# Varying a minibinder against a Clostridiaceae aldo/keto reductase

A single histidine marks this binding site on an aldo/keto reductase from Clostridiaceae. It sits in a loop between a β-strand and a helix, on a surface rich in valine, isoleucine and phenylalanine. The binder is a 63-residue miniprotein. Every structure and outcome described here is a computational prediction, and none comes from an assay.

Target sequence: MEYVQLGNTGLEVSRLCFGGLVIGPLQVNLPVEKGADVIVRALDLGINFIDTADLYDTYSHIREAIKRTGKKPIVASRCYAYTREGAARSLEKARKELDMDVIDIFGLHEQESRLTLKGHEEALDYFFNAREKGLIKAVGVSTHNIEVVEACTEIPEIDAR

Starting binder: SNLIVVFLHVKAFSIDEENNKLYIYEDGKVIGVFNIGDDDDGLDVSVSYDEDDDEYTIFIVKS

The binder's first strand pairs with target residues Val139 to Thr143, just before that histidine, His144. Its third and fourth strands reach target Ile146 and nearby residues, while its fifth and sixth extend toward the target's N-terminal region. Each variant is made from, and compared with, the current lead, which at first is the starting binder.

## V61Y

With V61Y, the binder is predicted to bind far more weakly. Val61, in the sixth strand, packs against the target loop at Gly7 and Thr9, whereas tyrosine only grazes Gly7 and Asn8. The pose shifts, and binder Asn2 and Ile4 leave target Phe128. The ring may be too bulky to lie against this loop.

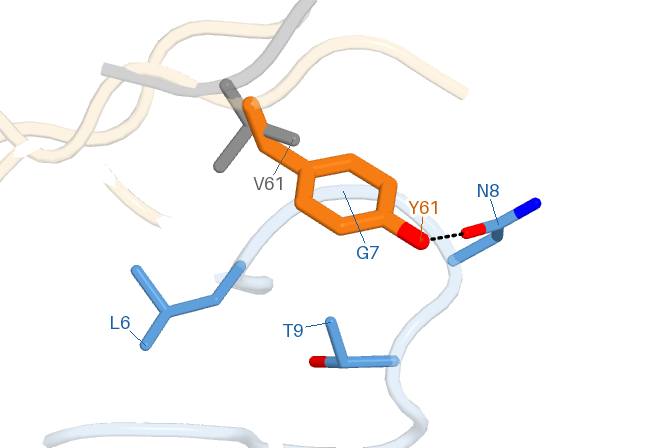
V61Y near target Gly7, Asn8 and Thr9, with the old side chain in gray, the new one in orange and target residues in blue. The close-ups each come from a single predicted structure, whose polar contacts are dashed; the text counts only contacts that most of the models share.

## I4R/D52E

The I4R/D52E pair is expected to reduce affinity. In the first strand, Ile4 lies against target Phe128, Val141 and Cys152. Arginine gives up Val141, though it adds a hydrogen bond to the Cys152 backbone. In a binder loop, Glu52 loses the contact Asp52 makes with target Val22. A charge among nonpolar residues is a plausible cost, but either change could contribute.

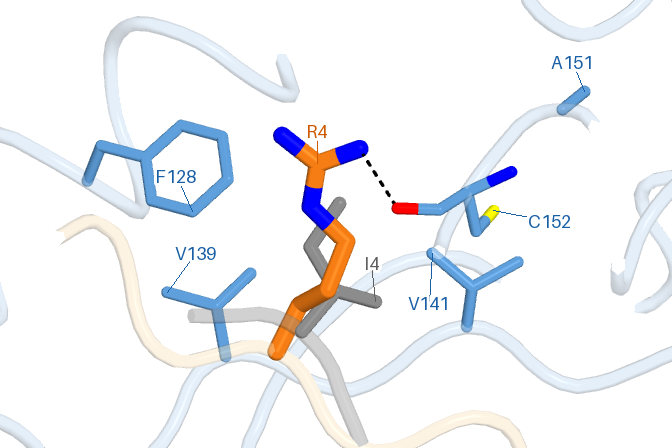
I4R with target Phe128, Val141 and Cys152.

## H9Q/N35E

H9Q/N35E leaves predicted binding about the same. Gln9, like the first-strand histidine it replaces, forms a backbone hydrogen bond with target Thr143 and rests on His144. In the fourth strand, Glu35 only brushes target Ile158, where Asn35 packs. Backbone pairing needs no particular side chain, which may explain the tolerance at position 9.

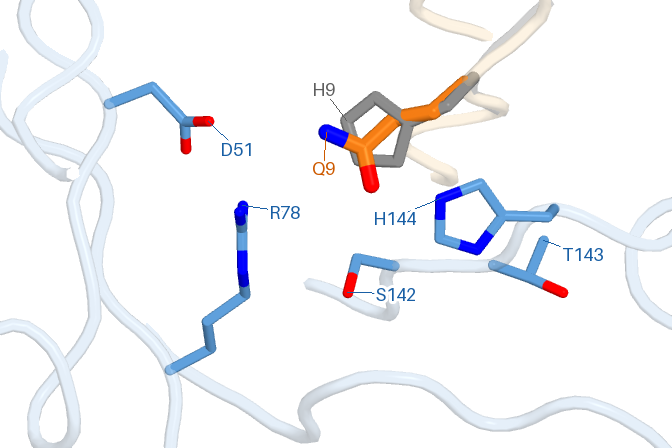
H9Q beside target Thr143 and His144.

## Y49F/F59W

By the model, Y49F/F59W is about as likely to bind as the current lead. Binder position 49, in the fifth strand, goes from no stable contact to a faint touch on target Arg15 and Cys17. In the sixth strand, Trp59 keeps the contact Phe59 makes with target Phe49 and also reaches Leu6 and Cys17. The broader ring fits, with no evident benefit.

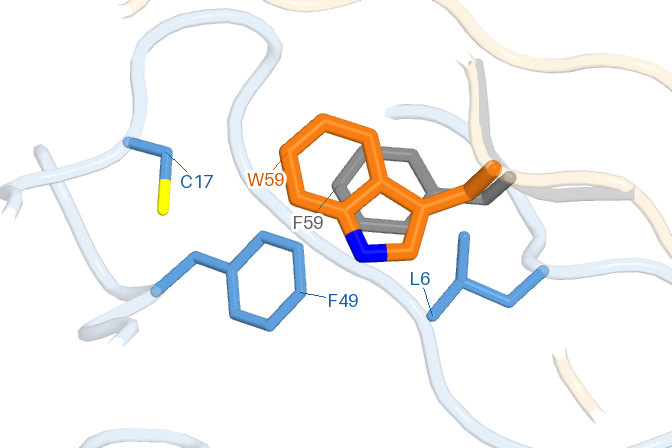
F59W among target Leu6, Cys17 and Phe49.

## S46V

S46V is expected to have little effect on affinity. Ser46, in the fifth strand, skims target Val4 and Leu6, while valine packs against Leu6 and Val13. The pose shifts, bringing binder Asn2 and Leu3 to target Val139 and taking Asn2 and Ile4 off Phe128. Gains and losses may cancel. Evidently, leaving Phe128 cannot by itself explain the V61Y result.

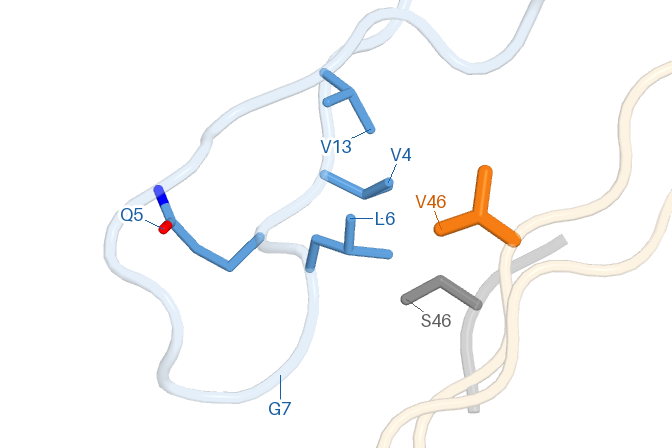
S46V near target Val4, Leu6 and Val13.

## I24M/V61Y

The I24M/V61Y variant is far less likely to bind, by the model. In the current lead, third-strand Ile24 rests on target Ile146, and Val61 on Gly7 and Thr9. The variant has no reliable pose, so its contacts cannot be read. Tyr61 is the likelier cause, given its effect alone, and Met24 cannot be judged separately.

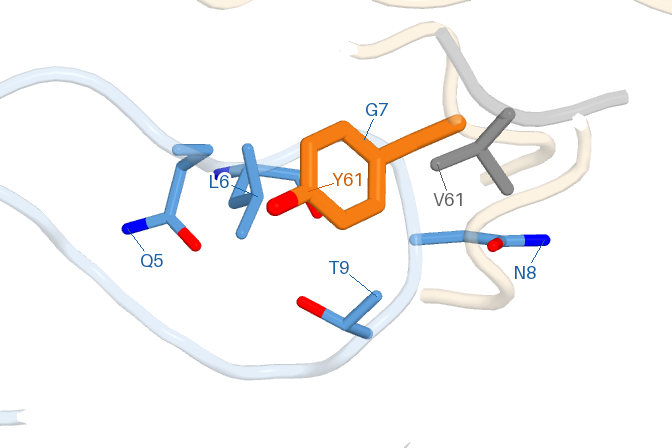
V61Y near target Gly7 and Thr9, with the variant laid onto the earlier design's pose.

## F34A

F34A is predicted to diminish binding. Phe34, in the fourth strand, spans target Ile146, Val149 and Glu157, and alanine retains only Ile146. New hydrogen bonds from binder Asn2 and Ser46 to the target backbone do not compensate. A methyl group probably covers too little of this largely nonpolar helix surface.

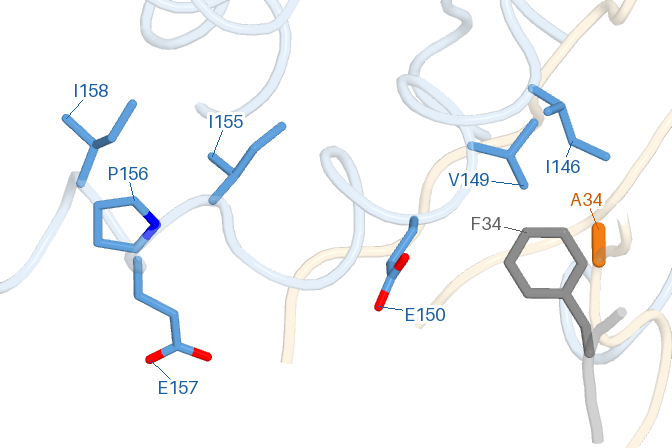
F34A with target Ile146, Val149 and Glu157.

## F34T

With F34T, the binder is predicted to bind worse. Threonine also reaches only target Ile146, losing Val149 and Glu157. Since a small nonpolar residue and a small polar one fare alike, the inference is that position 34 needs the ring's size and reach.

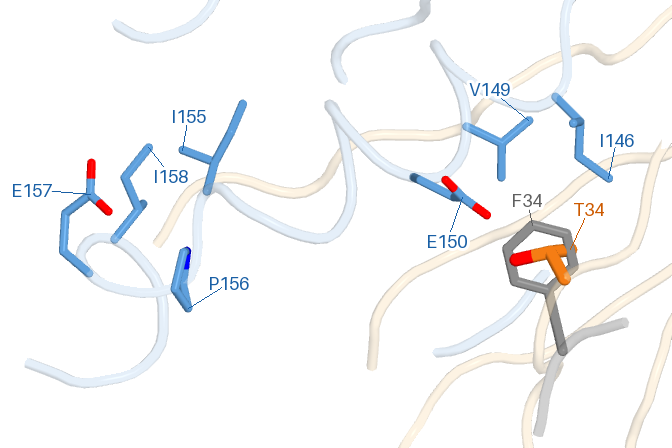
F34T facing target Ile146, Val149 and Glu157.

## L8I/K62N

L8I/K62N is expected to reduce affinity sharply. First-strand Leu8 fits among target Thr143, His144, Ile146 and Val149, and isoleucine keeps only Ile146 and Val149. In the sixth strand, Asn62 holds target Thr153 but loses the contact Lys62 makes with Ile155. The pose shifts, and binder Ile60 leaves target Val149. Isoleucine branches closer to the backbone than leucine and may fit poorly, though neither change is tested alone.

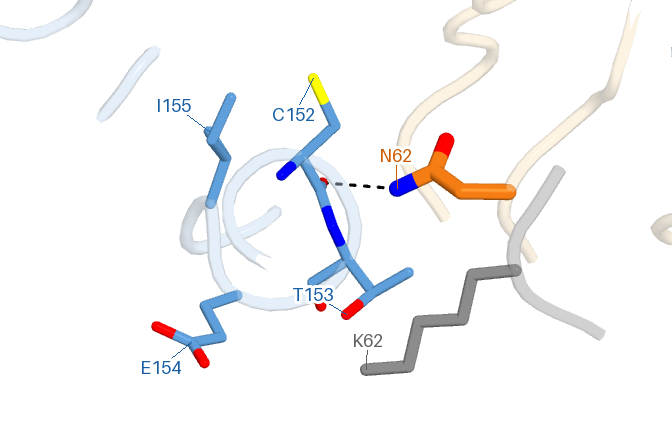
K62N beside target Thr153 and Ile155.

## F7Y/D40E

Predicted binding holds steady with F7Y/D40E. First-strand Phe7 lies among target Asp51, Ala76, Arg78, Ile105, Val141 and Ser142. Tyrosine trades Asp51 for Gly140 and preserves the backbone bonds to Val141 and Thr143. In a binder loop, Asp40 has no lasting contact and Glu40 just brushes target Ile155. The partly polar surroundings of position 7 seem to accept a hydroxyl without rewarding it.

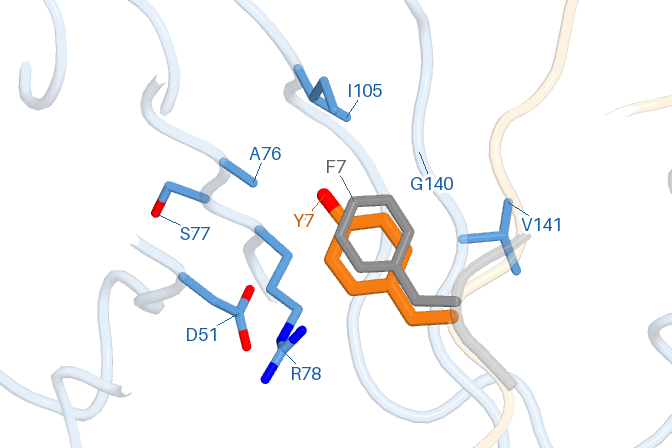
F7Y among target Asp51, Ala76, Arg78, Ile105 and Gly140.

## L3A

The L3A variant is predicted to bind about as well as the current lead. Leu3, in the binder's N-terminal loop, only skims target Asn8, Thr9, Phe128 and Val139. Alanine is similarly loose near Asn8, Arg131 and Val139, while binder Asn2 gains a hydrogen bond to Arg131. Trimming a side chain so lightly engaged appears to cost little.

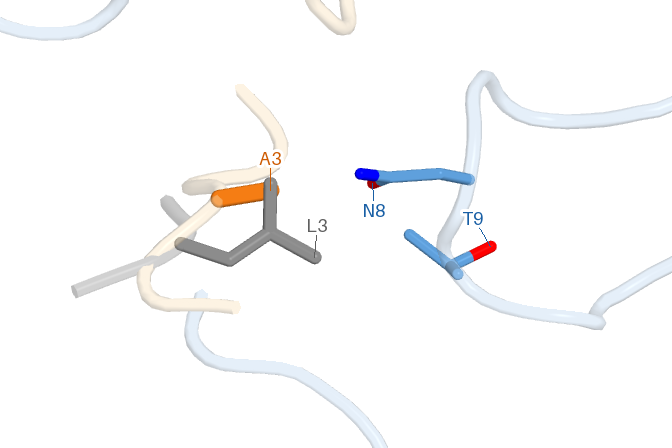
L3A near target Asn8 and Thr9.

## N2I/I4T

N2I/I4T is predicted to bind more weakly. Ile2 leaves target Phe128, where Asn2 rests, for Thr9 and a backbone bond with Val139. Thr4 makes backbone bonds with target Val139 and Val141 but loses isoleucine's packing on Phe128, Val141 and Cys152. As with arginine, a polar residue at position 4 may suit this patch poorly, although both results involve a second change.

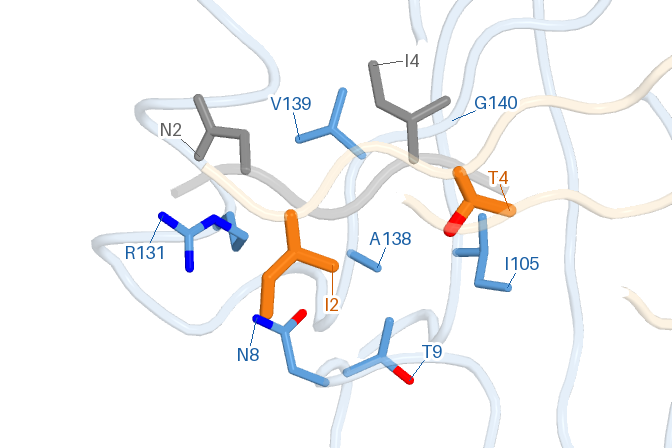
N2I/I4T near target Thr9, Val139 and Gly140, with the old binder laid onto the new pose.

## F7M

F7M is predicted to bind more tightly and becomes the current lead. Methionine keeps the backbone bonds to target Val141 and Thr143 and packs along Gly140, Val141 and Ser142. It gives up the ring's contacts with Asp51, Ala76, Arg78 and Ile105, so added contact does not explain the gain. Perhaps a slim, flexible chain sits more easily along the paired strands than either phenylalanine or tyrosine.

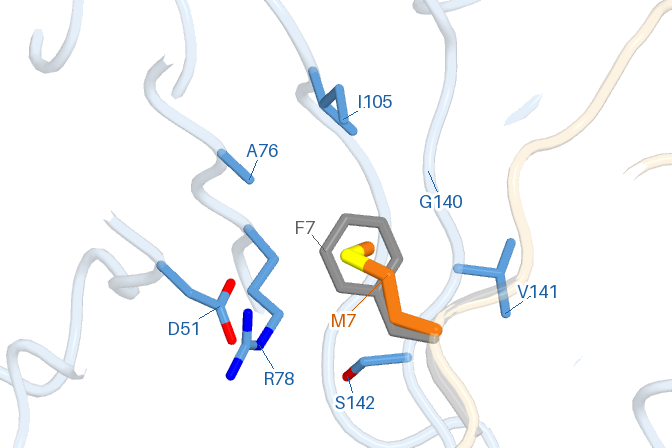
F7M with target Asp51, Arg78, Gly140, Val141 and Ser142.

## L3F

On the new lead, L3F makes little difference to predicted binding. Phenylalanine turns leucine's glancing contacts into packing against target Thr9 and Arg131. With alanine, leucine and phenylalanine all faring similarly, this loop position seems indifferent to size.

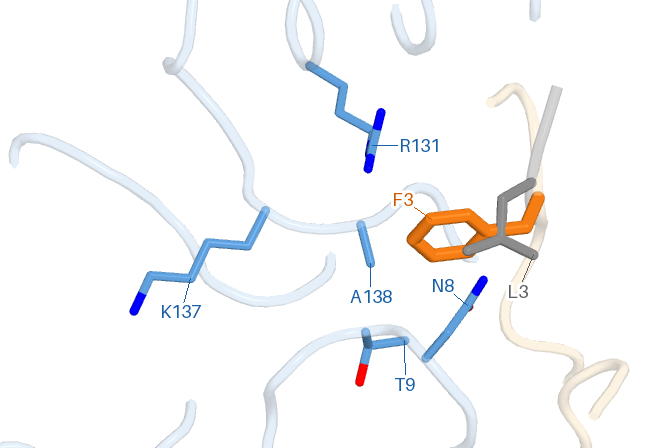
L3F beside target Thr9 and Arg131.

## L3F/I4L

L3F/I4L is expected to leave affinity essentially unchanged. Phe3 now rests on target Arg131 and forms a backbone bond with Val139. Leu4 retains target Phe128 and Cys152, exchanging isoleucine's contacts with Leu124 and Val141 for Val139. Set beside the arginine and threonine variants, this suggests that nonpolar character matters more than exact shape at position 4.

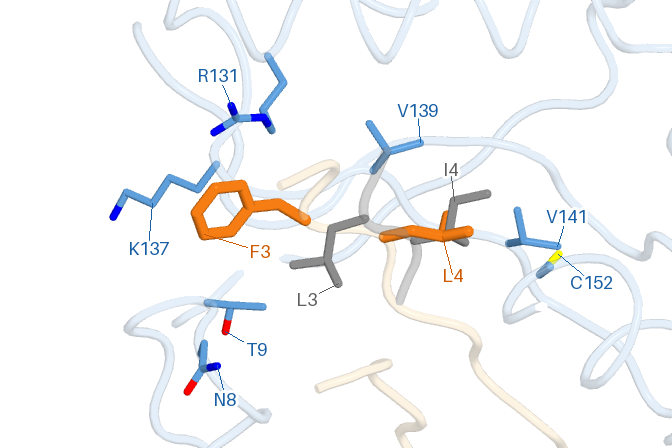
L3F/I4L with target Arg131, Val139, Val141 and Cys152.

## S48D/F59Y

By the model, S48D/F59Y is neither more nor less likely to bind. In the current lead, fifth-strand Ser48 hydrogen-bonds to the target backbone at Arg15 and Cys17, and aspartate keeps its hold only on Cys17. Tyr59 stays on target Phe49, loses Leu6 and gains a hydrogen bond to Asp51. These exchanges may roughly balance.

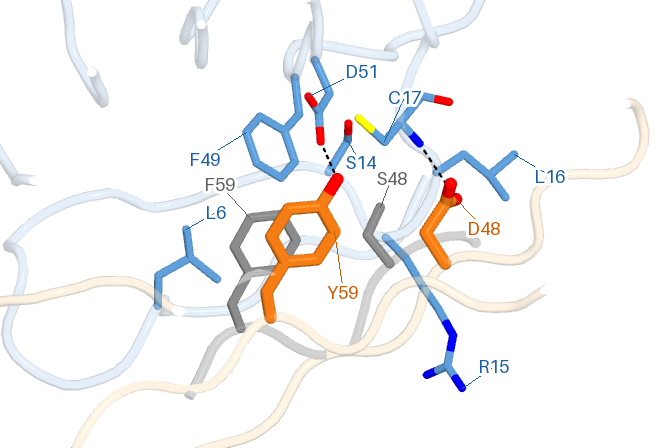
S48D/F59Y near target Arg15, Cys17, Phe49 and Asp51.

## Y49I

Y49I is predicted to bind much as the current lead does. In that lead, binder Tyr49 pairs with the target backbone at Arg15 and Cys17 and lies against Leu16. Isoleucine only grazes Leu16 and Cys17. New contacts from binder Val5 to target Ile105, and from Met7 to Arg78, may offset the loss.

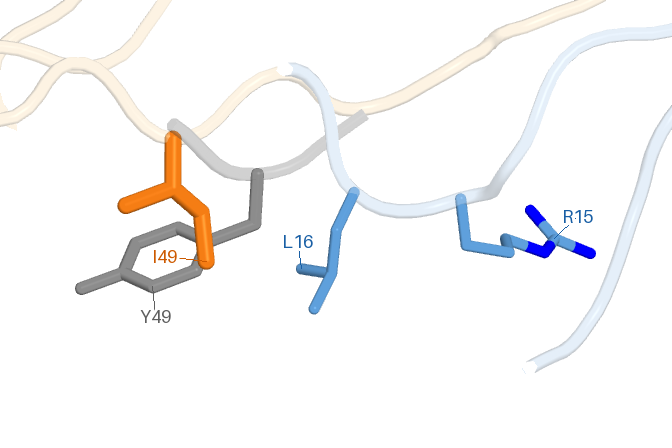
Y49I near target Arg15 and Leu16.

## N35W

With N35W, expected affinity barely moves. Tryptophan packs against target Ile158 just as asparagine does, and its large ring finds no further partner. Together with the glutamate tried earlier, this suggests that binder position 35 contributes little.

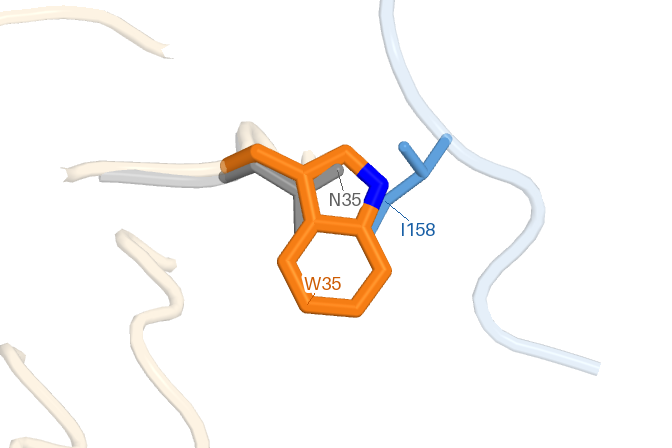
N35W against target Ile158.

## S48Y/F59L

S48Y/F59L is predicted to boost binding and becomes the current lead. Tyr48 replaces serine's hydrogen bonds with one to the backbone of target Ser14, and its ring spreads across Arg15, Leu16, Cys17 and Phe49. Leu59 keeps phenylalanine's contacts with target Leu6 and Phe49. Tyrosine covers more nonpolar surface than serine or aspartate, and the smaller leucine may make room for it. Neither change is tested alone, so the credit belongs to the pair.

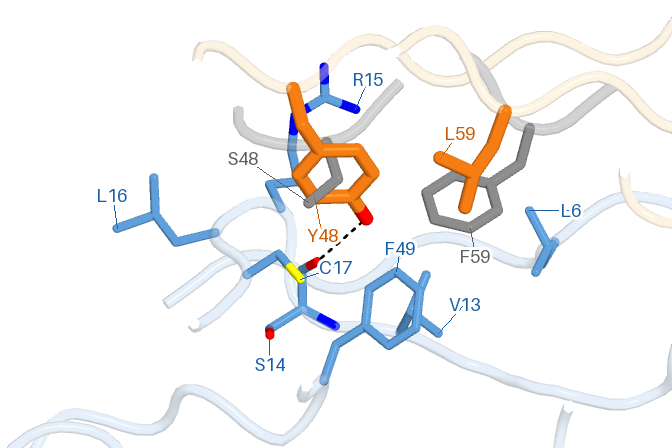
S48Y/F59L among target Leu6, Ser14, Leu16, Cys17 and Phe49.

## The final design

The best design overall carries F7M, S48Y and F59L. It is predicted to bind far better than the starting binder, and its interface is modelled with confidence.

Final binder: SNLIVVMLHVKAFSIDEENNKLYIYEDGKVIGVFNIGDDDDGLDVSVYYDEDDDEYTILIVKS

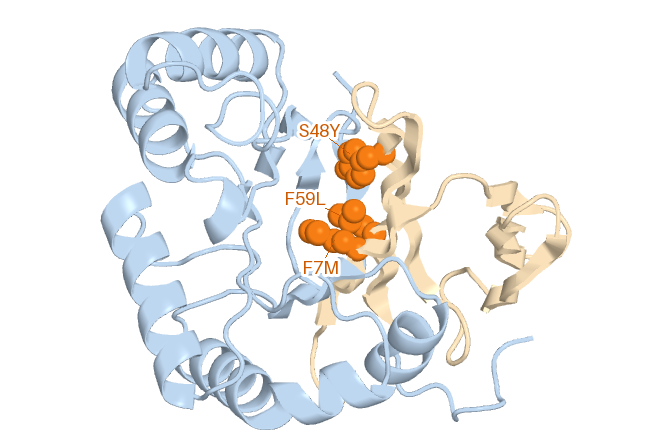
The whole final complex, with the target in pale blue, the binder in pale orange and side chains that differ from the start as orange spheres.

## What this target wants from a binder

The predictions favor a first strand paired with target Val139, Val141 and Thr143. Along it, they favor an aliphatic residue at binder position 4, facing target Phe128 and Cys152, and methionine over an aromatic ring at 7. Leucine is the safer choice at 8, beside target His144 and Val149.

Away from that strand, they favor a large hydrophobic side chain such as Phe34 over target Ile146 and Val149, and a compact Val61 against Gly7 and Thr9. Binder Tyr48 and Leu59 together suit the patch formed by target Leu6, Leu16, Cys17 and Phe49. Binder positions 3, 9, 35, 46 and 49 tolerate the changes tried.

The predictions argue against tyrosine at 61, small residues at 34 and the L8I/K62N combination. With less certainty, they also disfavor charged or polar residues at 4.